Minibinder substitutions against the copper A binding domain-containing protein

The binder covers a surface where the target's loops meet short helical stretches, mixing charged side chains, exposed backbone and hydrophobic patches. The target is annotated as a cytochrome oxidase subunit II copper A binding domain-containing protein from Bacteria candidate phyla, and its sequence here may be a single domain.

Target sequence: MDVLNHQFQWPYDYNSGFQRDFGCVYILVNTNGQLVDVGQTESVNDRLPNHDRKQCWIRNSCPDKQLYVHLNQNEQYRLQLEGAIRNSYAPSCGIR

Starting design, an 87-residue minibinder: NELSDEELVRDFRRLYEKASRVLRRAARSRRAGDPEVQALAAEIRDLMRRGQDLADTGDASEVADEIVDVTDKLETALFALNRALRQ

The binder's third helix runs from target K54, Q55, I58 and R59, past L48 and P49, to the target loop spanning N15 to Q19. Its first helix and N-terminal loop add contacts around target I58, R59 and P63. All structures and outcomes here are computed predictions, with no laboratory measurement behind them. Each design is made from the best design so far, initially the starting sequence.

If D11Q goes ahead, the best design so far is predicted to be matched as a binder. In the first helix, D11 rests against target P63, whereas Q11 hydrogen bonds to the backbone of target I58. Binder L3 gains contacts, but the salt bridges from binder R14 to target D64 and from binder R83 to target D46 disappear, so gains and losses may cancel. The substitution is not kept.

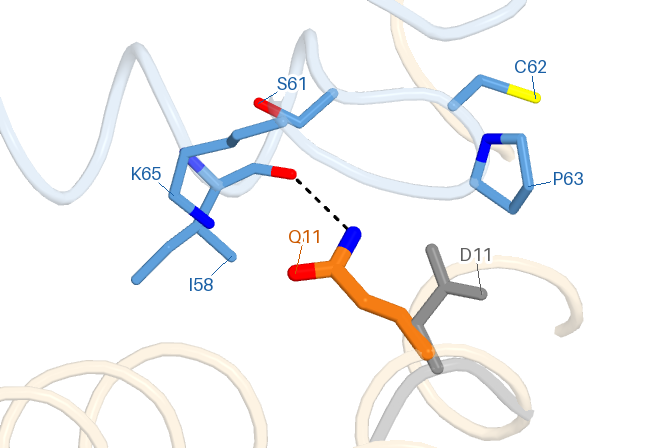
D11Q beside target I58, S61 and P63, with the old side chain gray, the new one orange and target residues blue. The close-ups each come from a single predicted structure, whose polar contacts are dashed; the discussion ignores those that don't recur across predictions.

In the presence of R86Q, predicted binding appears unaffected. Near the end of the third helix, R86 hydrogen bonds to the backbone of target S16 and lies against target Q19. Glutamine keeps only the hydrogen bond, which suggests that a positive charge is unnecessary here. The starting design stays.

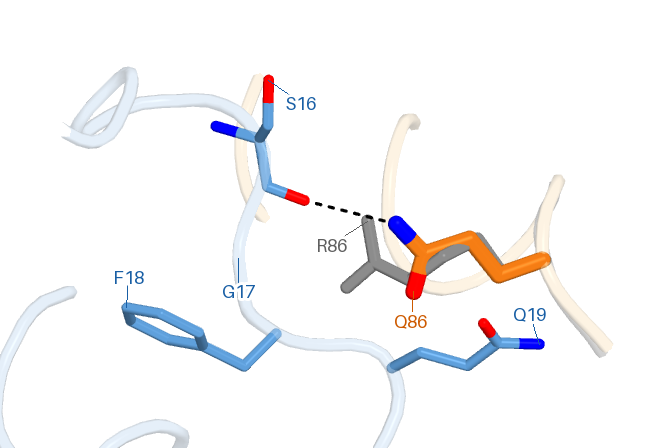
R86Q beside target S16, G17, F18 and Q19.

Modelled binding, given R14N+E75Q, stays level. Binder R14 gives up its contact with target P63 and its salt bridge to target D64. In the third helix, Q75 lacks the salt bridge E75 makes with target K65, but touches target Y14 and I58 as well as N15. Neither charge pair seems essential, and neither substitution is carried forward.

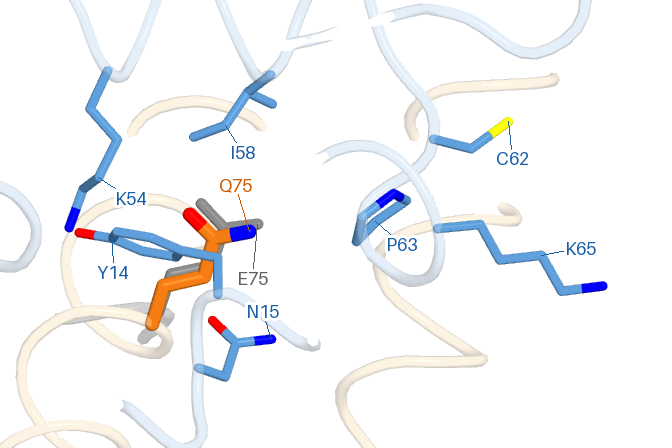
E75Q among target Y14, N15, I58 and K65.

Swap in N82E and the binder is expected to bind much like the best design so far. N82, in the third helix, hydrogen bonds to the backbone of target N15 and sits against target S16. Glutamate retains only the S16 contact, so that bond appears dispensable. N82 remains.

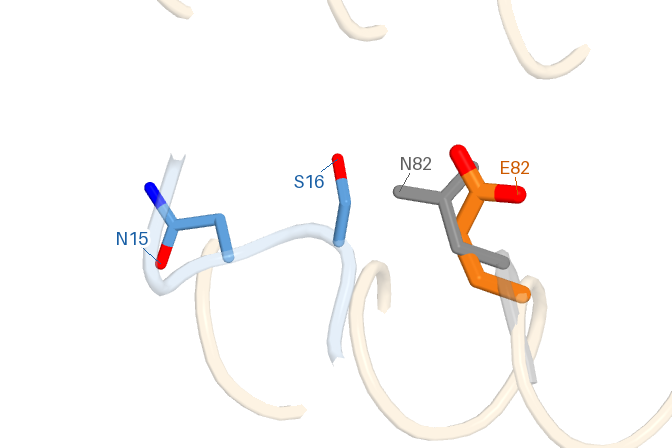
N82E next to target N15 and S16.

Versus the best design so far, the R86L variant is predicted to be an equally good binder. Leucine cannot make arginine's side-chain hydrogen bond to target S16, and only grazes target S16, F18 and Q19. The arginine probably contributes little in this setting, though leucine offers no gain and is dropped.

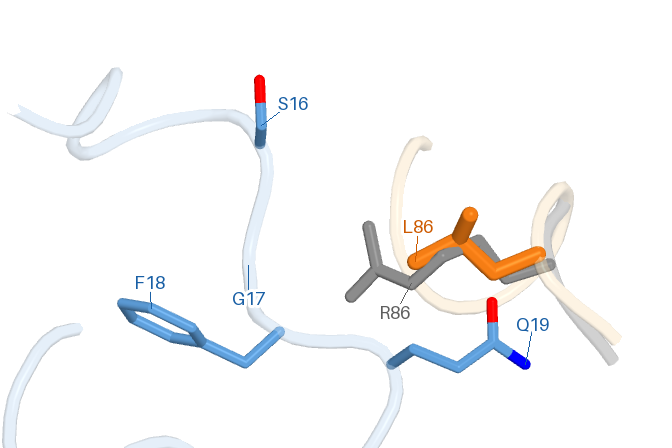
R86L near target S16, F18 and Q19.

If F79Q goes ahead, the best design so far is expected to remain the better binder. F79 projects from the third helix into a pocket lined by target N15, G17, N45, L48 and P49. With glutamine the binder is placed differently, and Q79 meets target Y77 and Q80. A smaller, polar side chain likely fills the original pocket too poorly to hold the binder there.

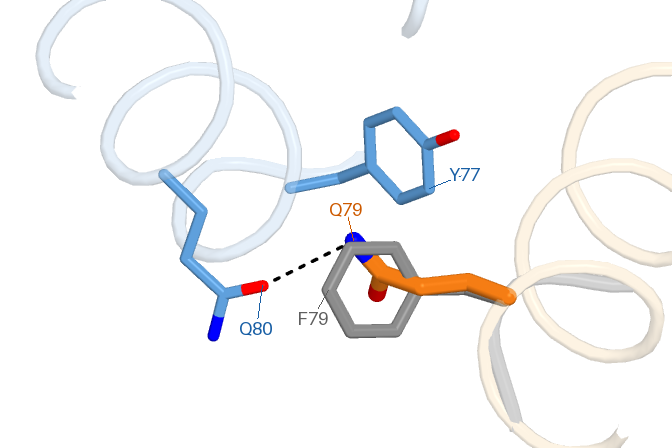
F79Q with target Y77 and Q80, the old binder laid onto the new pose.

In the presence of D11R, computed binding appears diminished. The binder again changes position: where D11 touches target P63, R11 lies against target L71 and hydrogen bonds to its backbone. A long, positive side chain may fit the original site badly, although these contacts do not show why. The design is discarded.

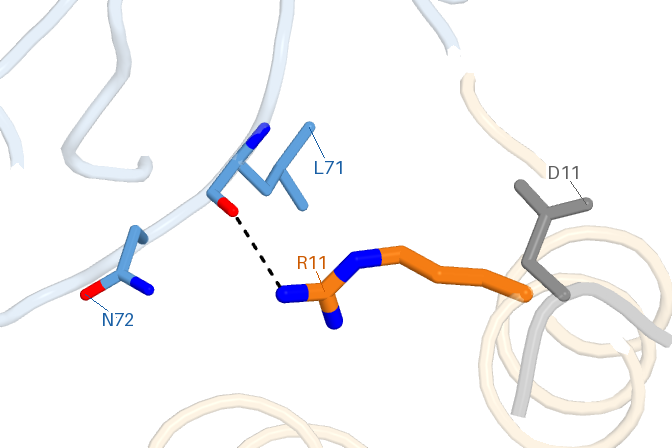
D11R with target L71 and N72, the old binder superimposed on the new pose.

Predicted binding, given F79D, drops sharply. The ring's contacts in the pocket vanish, and D79 touches target Y77 in a different arrangement of the complex. Aspartate is short and costly to bury because of its charge, which may explain why it fares worse than glutamine. F79 stays.

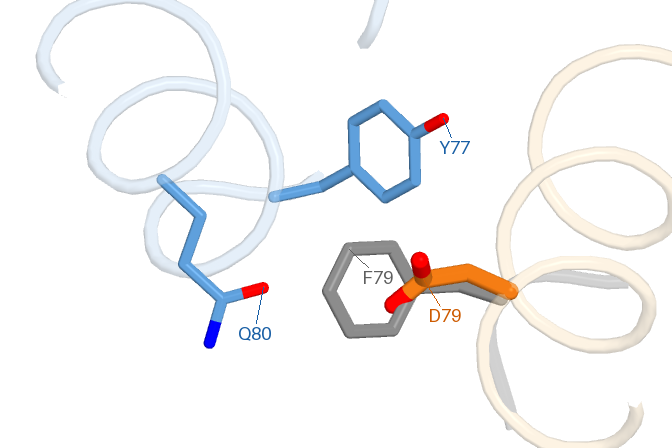
F79D with target Y77 and Q80, the old binder laid onto the new pose.

Swap in F79W and the binder ends up with about the same predicted strength. Tryptophan reaches the same pocket residues as phenylalanine and adds target Y14, while binder E75 loses contact with target N15. Together, the substitutions at 79 suggest that the pocket needs a broad aromatic surface but does not reward extra size. Phenylalanine is retained.

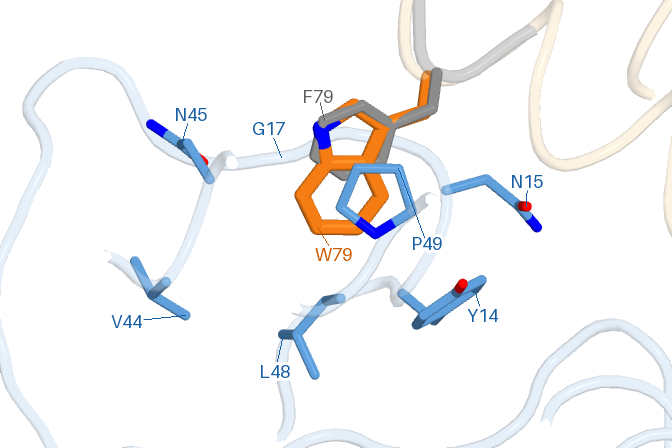
F79W among target Y14, N15, G17, N45, L48 and P49.

Versus the best design so far, the D11L+V68Q variant is predicted to be much the weaker binder. V68, in the third helix, normally nestles against target Q55, I58 and R59. Here the binder relocates, with L11 leaving target P63 for Q9 and Q68 only brushing target R20, F22, L71 and Q73. Losing a hydrophobic partner for target I58 is a plausible cause, but neither substitution is tested alone. Both are dropped.

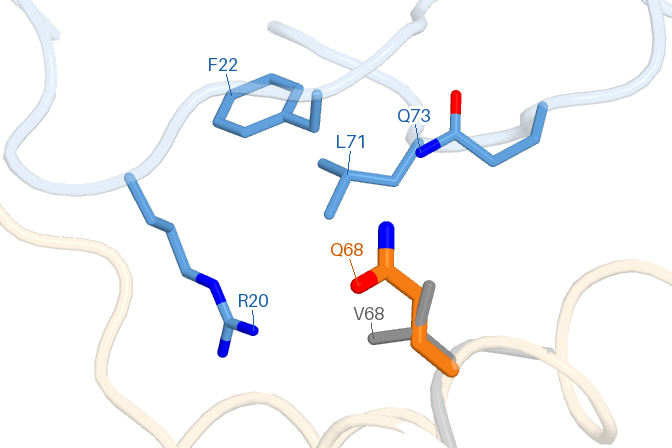
V68Q with target R20, F22, L71 and Q73, the old binder superimposed on the new pose.

If R14T+V68F goes ahead, the best design so far is predicted to remain the better binder by a wide margin. T14 still touches target P63 but lacks the salt bridge to D64, and F68 meets the same target residues as valine. Nearby, binder L8 loses target I58, and binder D65 loses its salt bridge to target R59. The bulky ring may be wedging the surfaces apart. The earlier tolerance of R14N also points toward position 68, without isolating it.

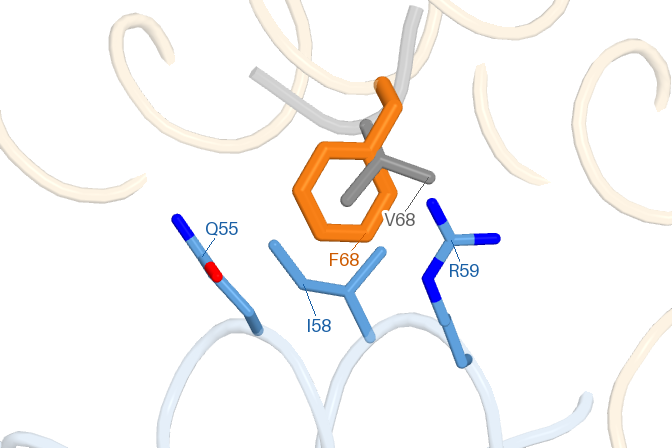
V68F against target Q55, I58 and R59.

In the presence of L78T, modelled binding appears unchanged. Both leucine and threonine at this third-helix position only skim target N15, so the side chain probably matters little to the interface. Binder E75 trades its contact with target N15 for a salt bridge to target K54. L78 is kept.

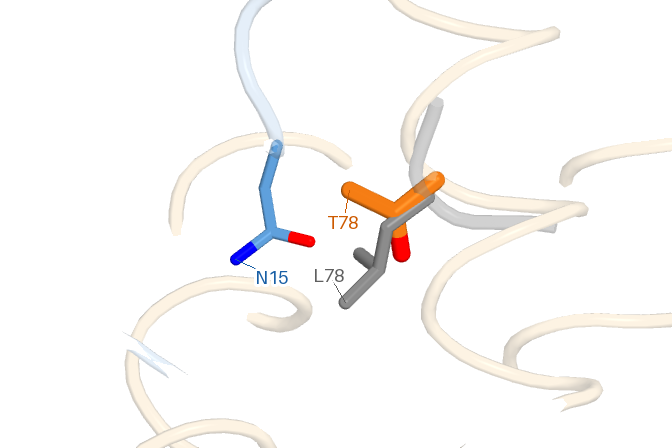
L78T near target N15.

Predicted binding, given R83V+R86Q, rises. In the third helix, R83 hydrogen bonds to the backbone of target N45 and pairs with target D46, whereas V83 rests on target G17. Q86 keeps the bond to target S16 and adds hydrogen bonds with target Q19, whose backbone binder Q87 now also reaches. Since R86Q alone makes no difference, V83 matters, either by itself or together with Q86. The small valine may let the helix end settle closer to the loop. This becomes the best design so far.

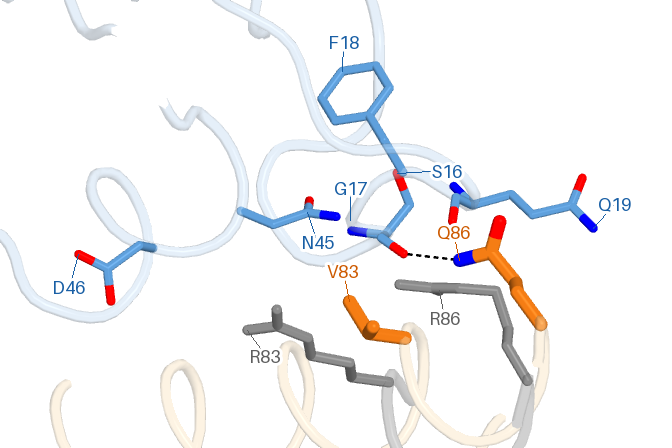
R83V+R86Q with target S16, G17, Q19, N45 and D46.

Swap in E2K+R14S and the binder is expected to perform just like this new best design. In the N-terminal loop, position 2 has only a glancing contact with target R59 and N60, whatever its charge. S14 loses arginine's contacts with target P63 and D64, again suggesting that they are optional. Neither substitution is kept.

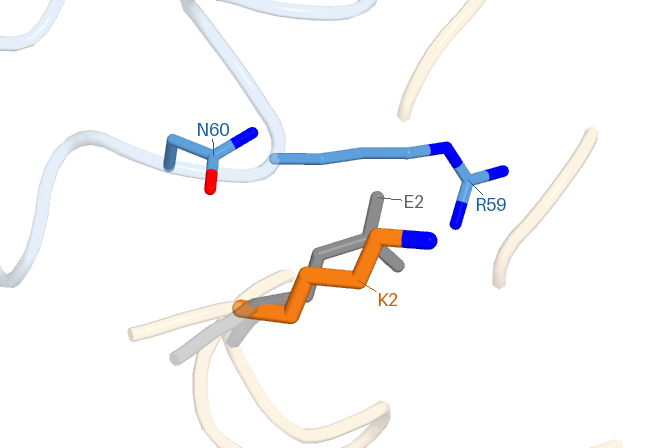
E2K near target R59 and N60.

Versus the best design so far, the E2Q+D69E variant is modelled as an equally good binder. Before and after, binder position 2 hardly reaches target R59 and N60, and position 69 in the third helix hardly reaches target Q55. Both seem too peripheral to matter, and the pair is set aside.

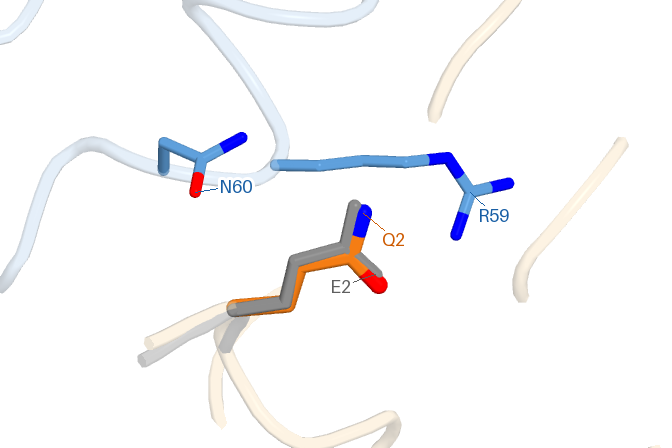
E2Q near target R59 and N60.

If T76S goes ahead, the best design so far is expected to be equalled. T76, in the third helix, hydrogen bonds to target K54 and the backbone of target P49. Serine's hydroxyl keeps the P49 bond, while binder E75 picks up a salt bridge to target K54, perhaps compensating. T76 stays.

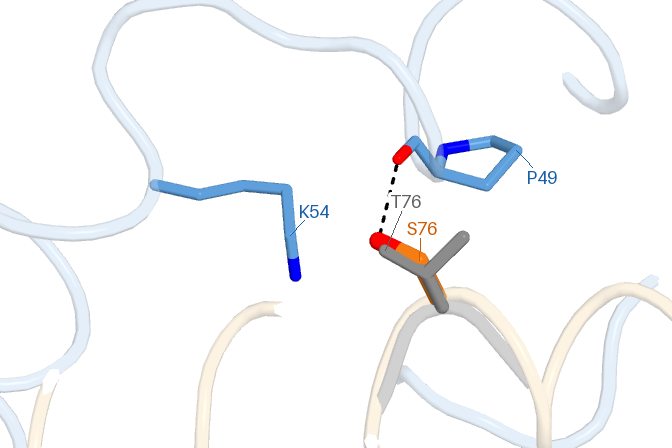
T76S with target P49 and K54.

In the presence of D72W, predicted binding appears greatly diminished. From the third helix, D72 forms a salt bridge with target K54, hydrogen bonds with target K54 and Q55, and touches target I58. Tryptophan still lies against K54 and I58 but makes none of those polar interactions, and binder L3 and L8 lose target C62 and R59, respectively. Lost charge pairing and added bulk may both contribute. D72 is retained.

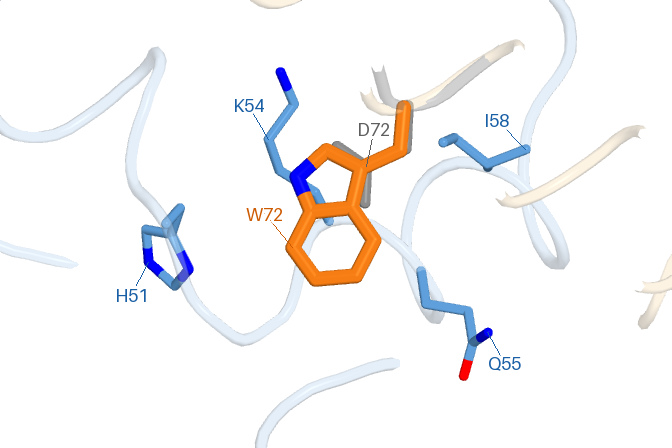
D72W among target H51, K54, Q55 and I58.

Computed binding, given D11Q on top of R83V+R86Q, rises. Here D11 only grazes target S61 and P63, while the longer glutamine hydrogen bonds to the backbone of target I58 and also presses against that residue. Binder R14 gains a hydrogen bond to the backbone of target P63. Neither the I58 packing nor the R14 bond appears when D11Q is made in the starting design, which may explain why it helps only now. The substitution is kept.

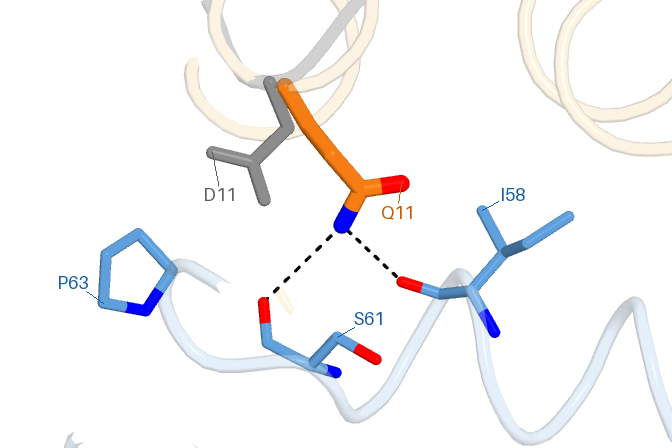
D11Q beside target I58, S61 and P63.

The best design overall is D11Q+R83V+R86Q. It is predicted to bind far better than the starting design, and its interface is modelled with confidence.

Final sequence: NELSDEELVRQFRRLYEKASRVLRRAARSRRAGDPEVQALAAEIRDLMRRGQDLADTGDASEVADEIVDVTDKLETALFALNVALQQ

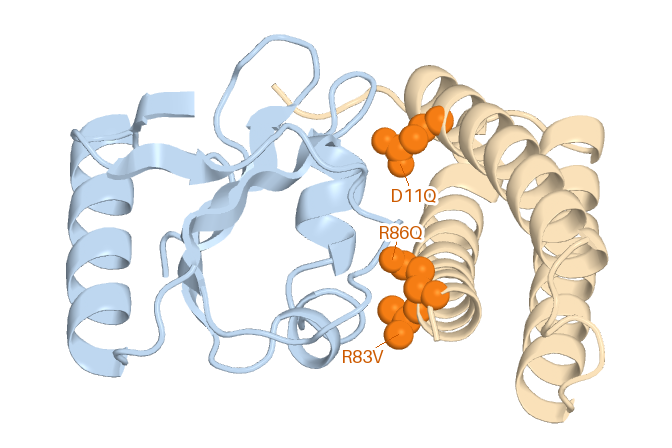
The final complex, with the target pale blue, the binder pale orange and the side chains of D11Q+R83V+R86Q as orange spheres.

The predictions favor a binder anchored through its third helix. Position 79 needs an aromatic ring, phenylalanine or tryptophan, for the pocket around target N15, L48 and P49. Aspartate suits position 72, opposite target K54 and Q55. A compact hydrophobic residue such as valine appears to suit position 68, beside target I58, though that evidence comes from paired substitutions. Around this core, the predictions favor V83 against target G17 together with Q86 bonding to the loop at target S16 and Q19, and, once those are present, Q11 reaching the backbone of target I58. Binder positions 2, 14, 69, 75, 76, 78 and 82 each accept at least one substitution with little predicted effect. The choices to avoid are small or polar replacements for the ring at 79, a bulky aromatic at 72, arginine at 11 and, probably, a polar or oversized side chain at 68.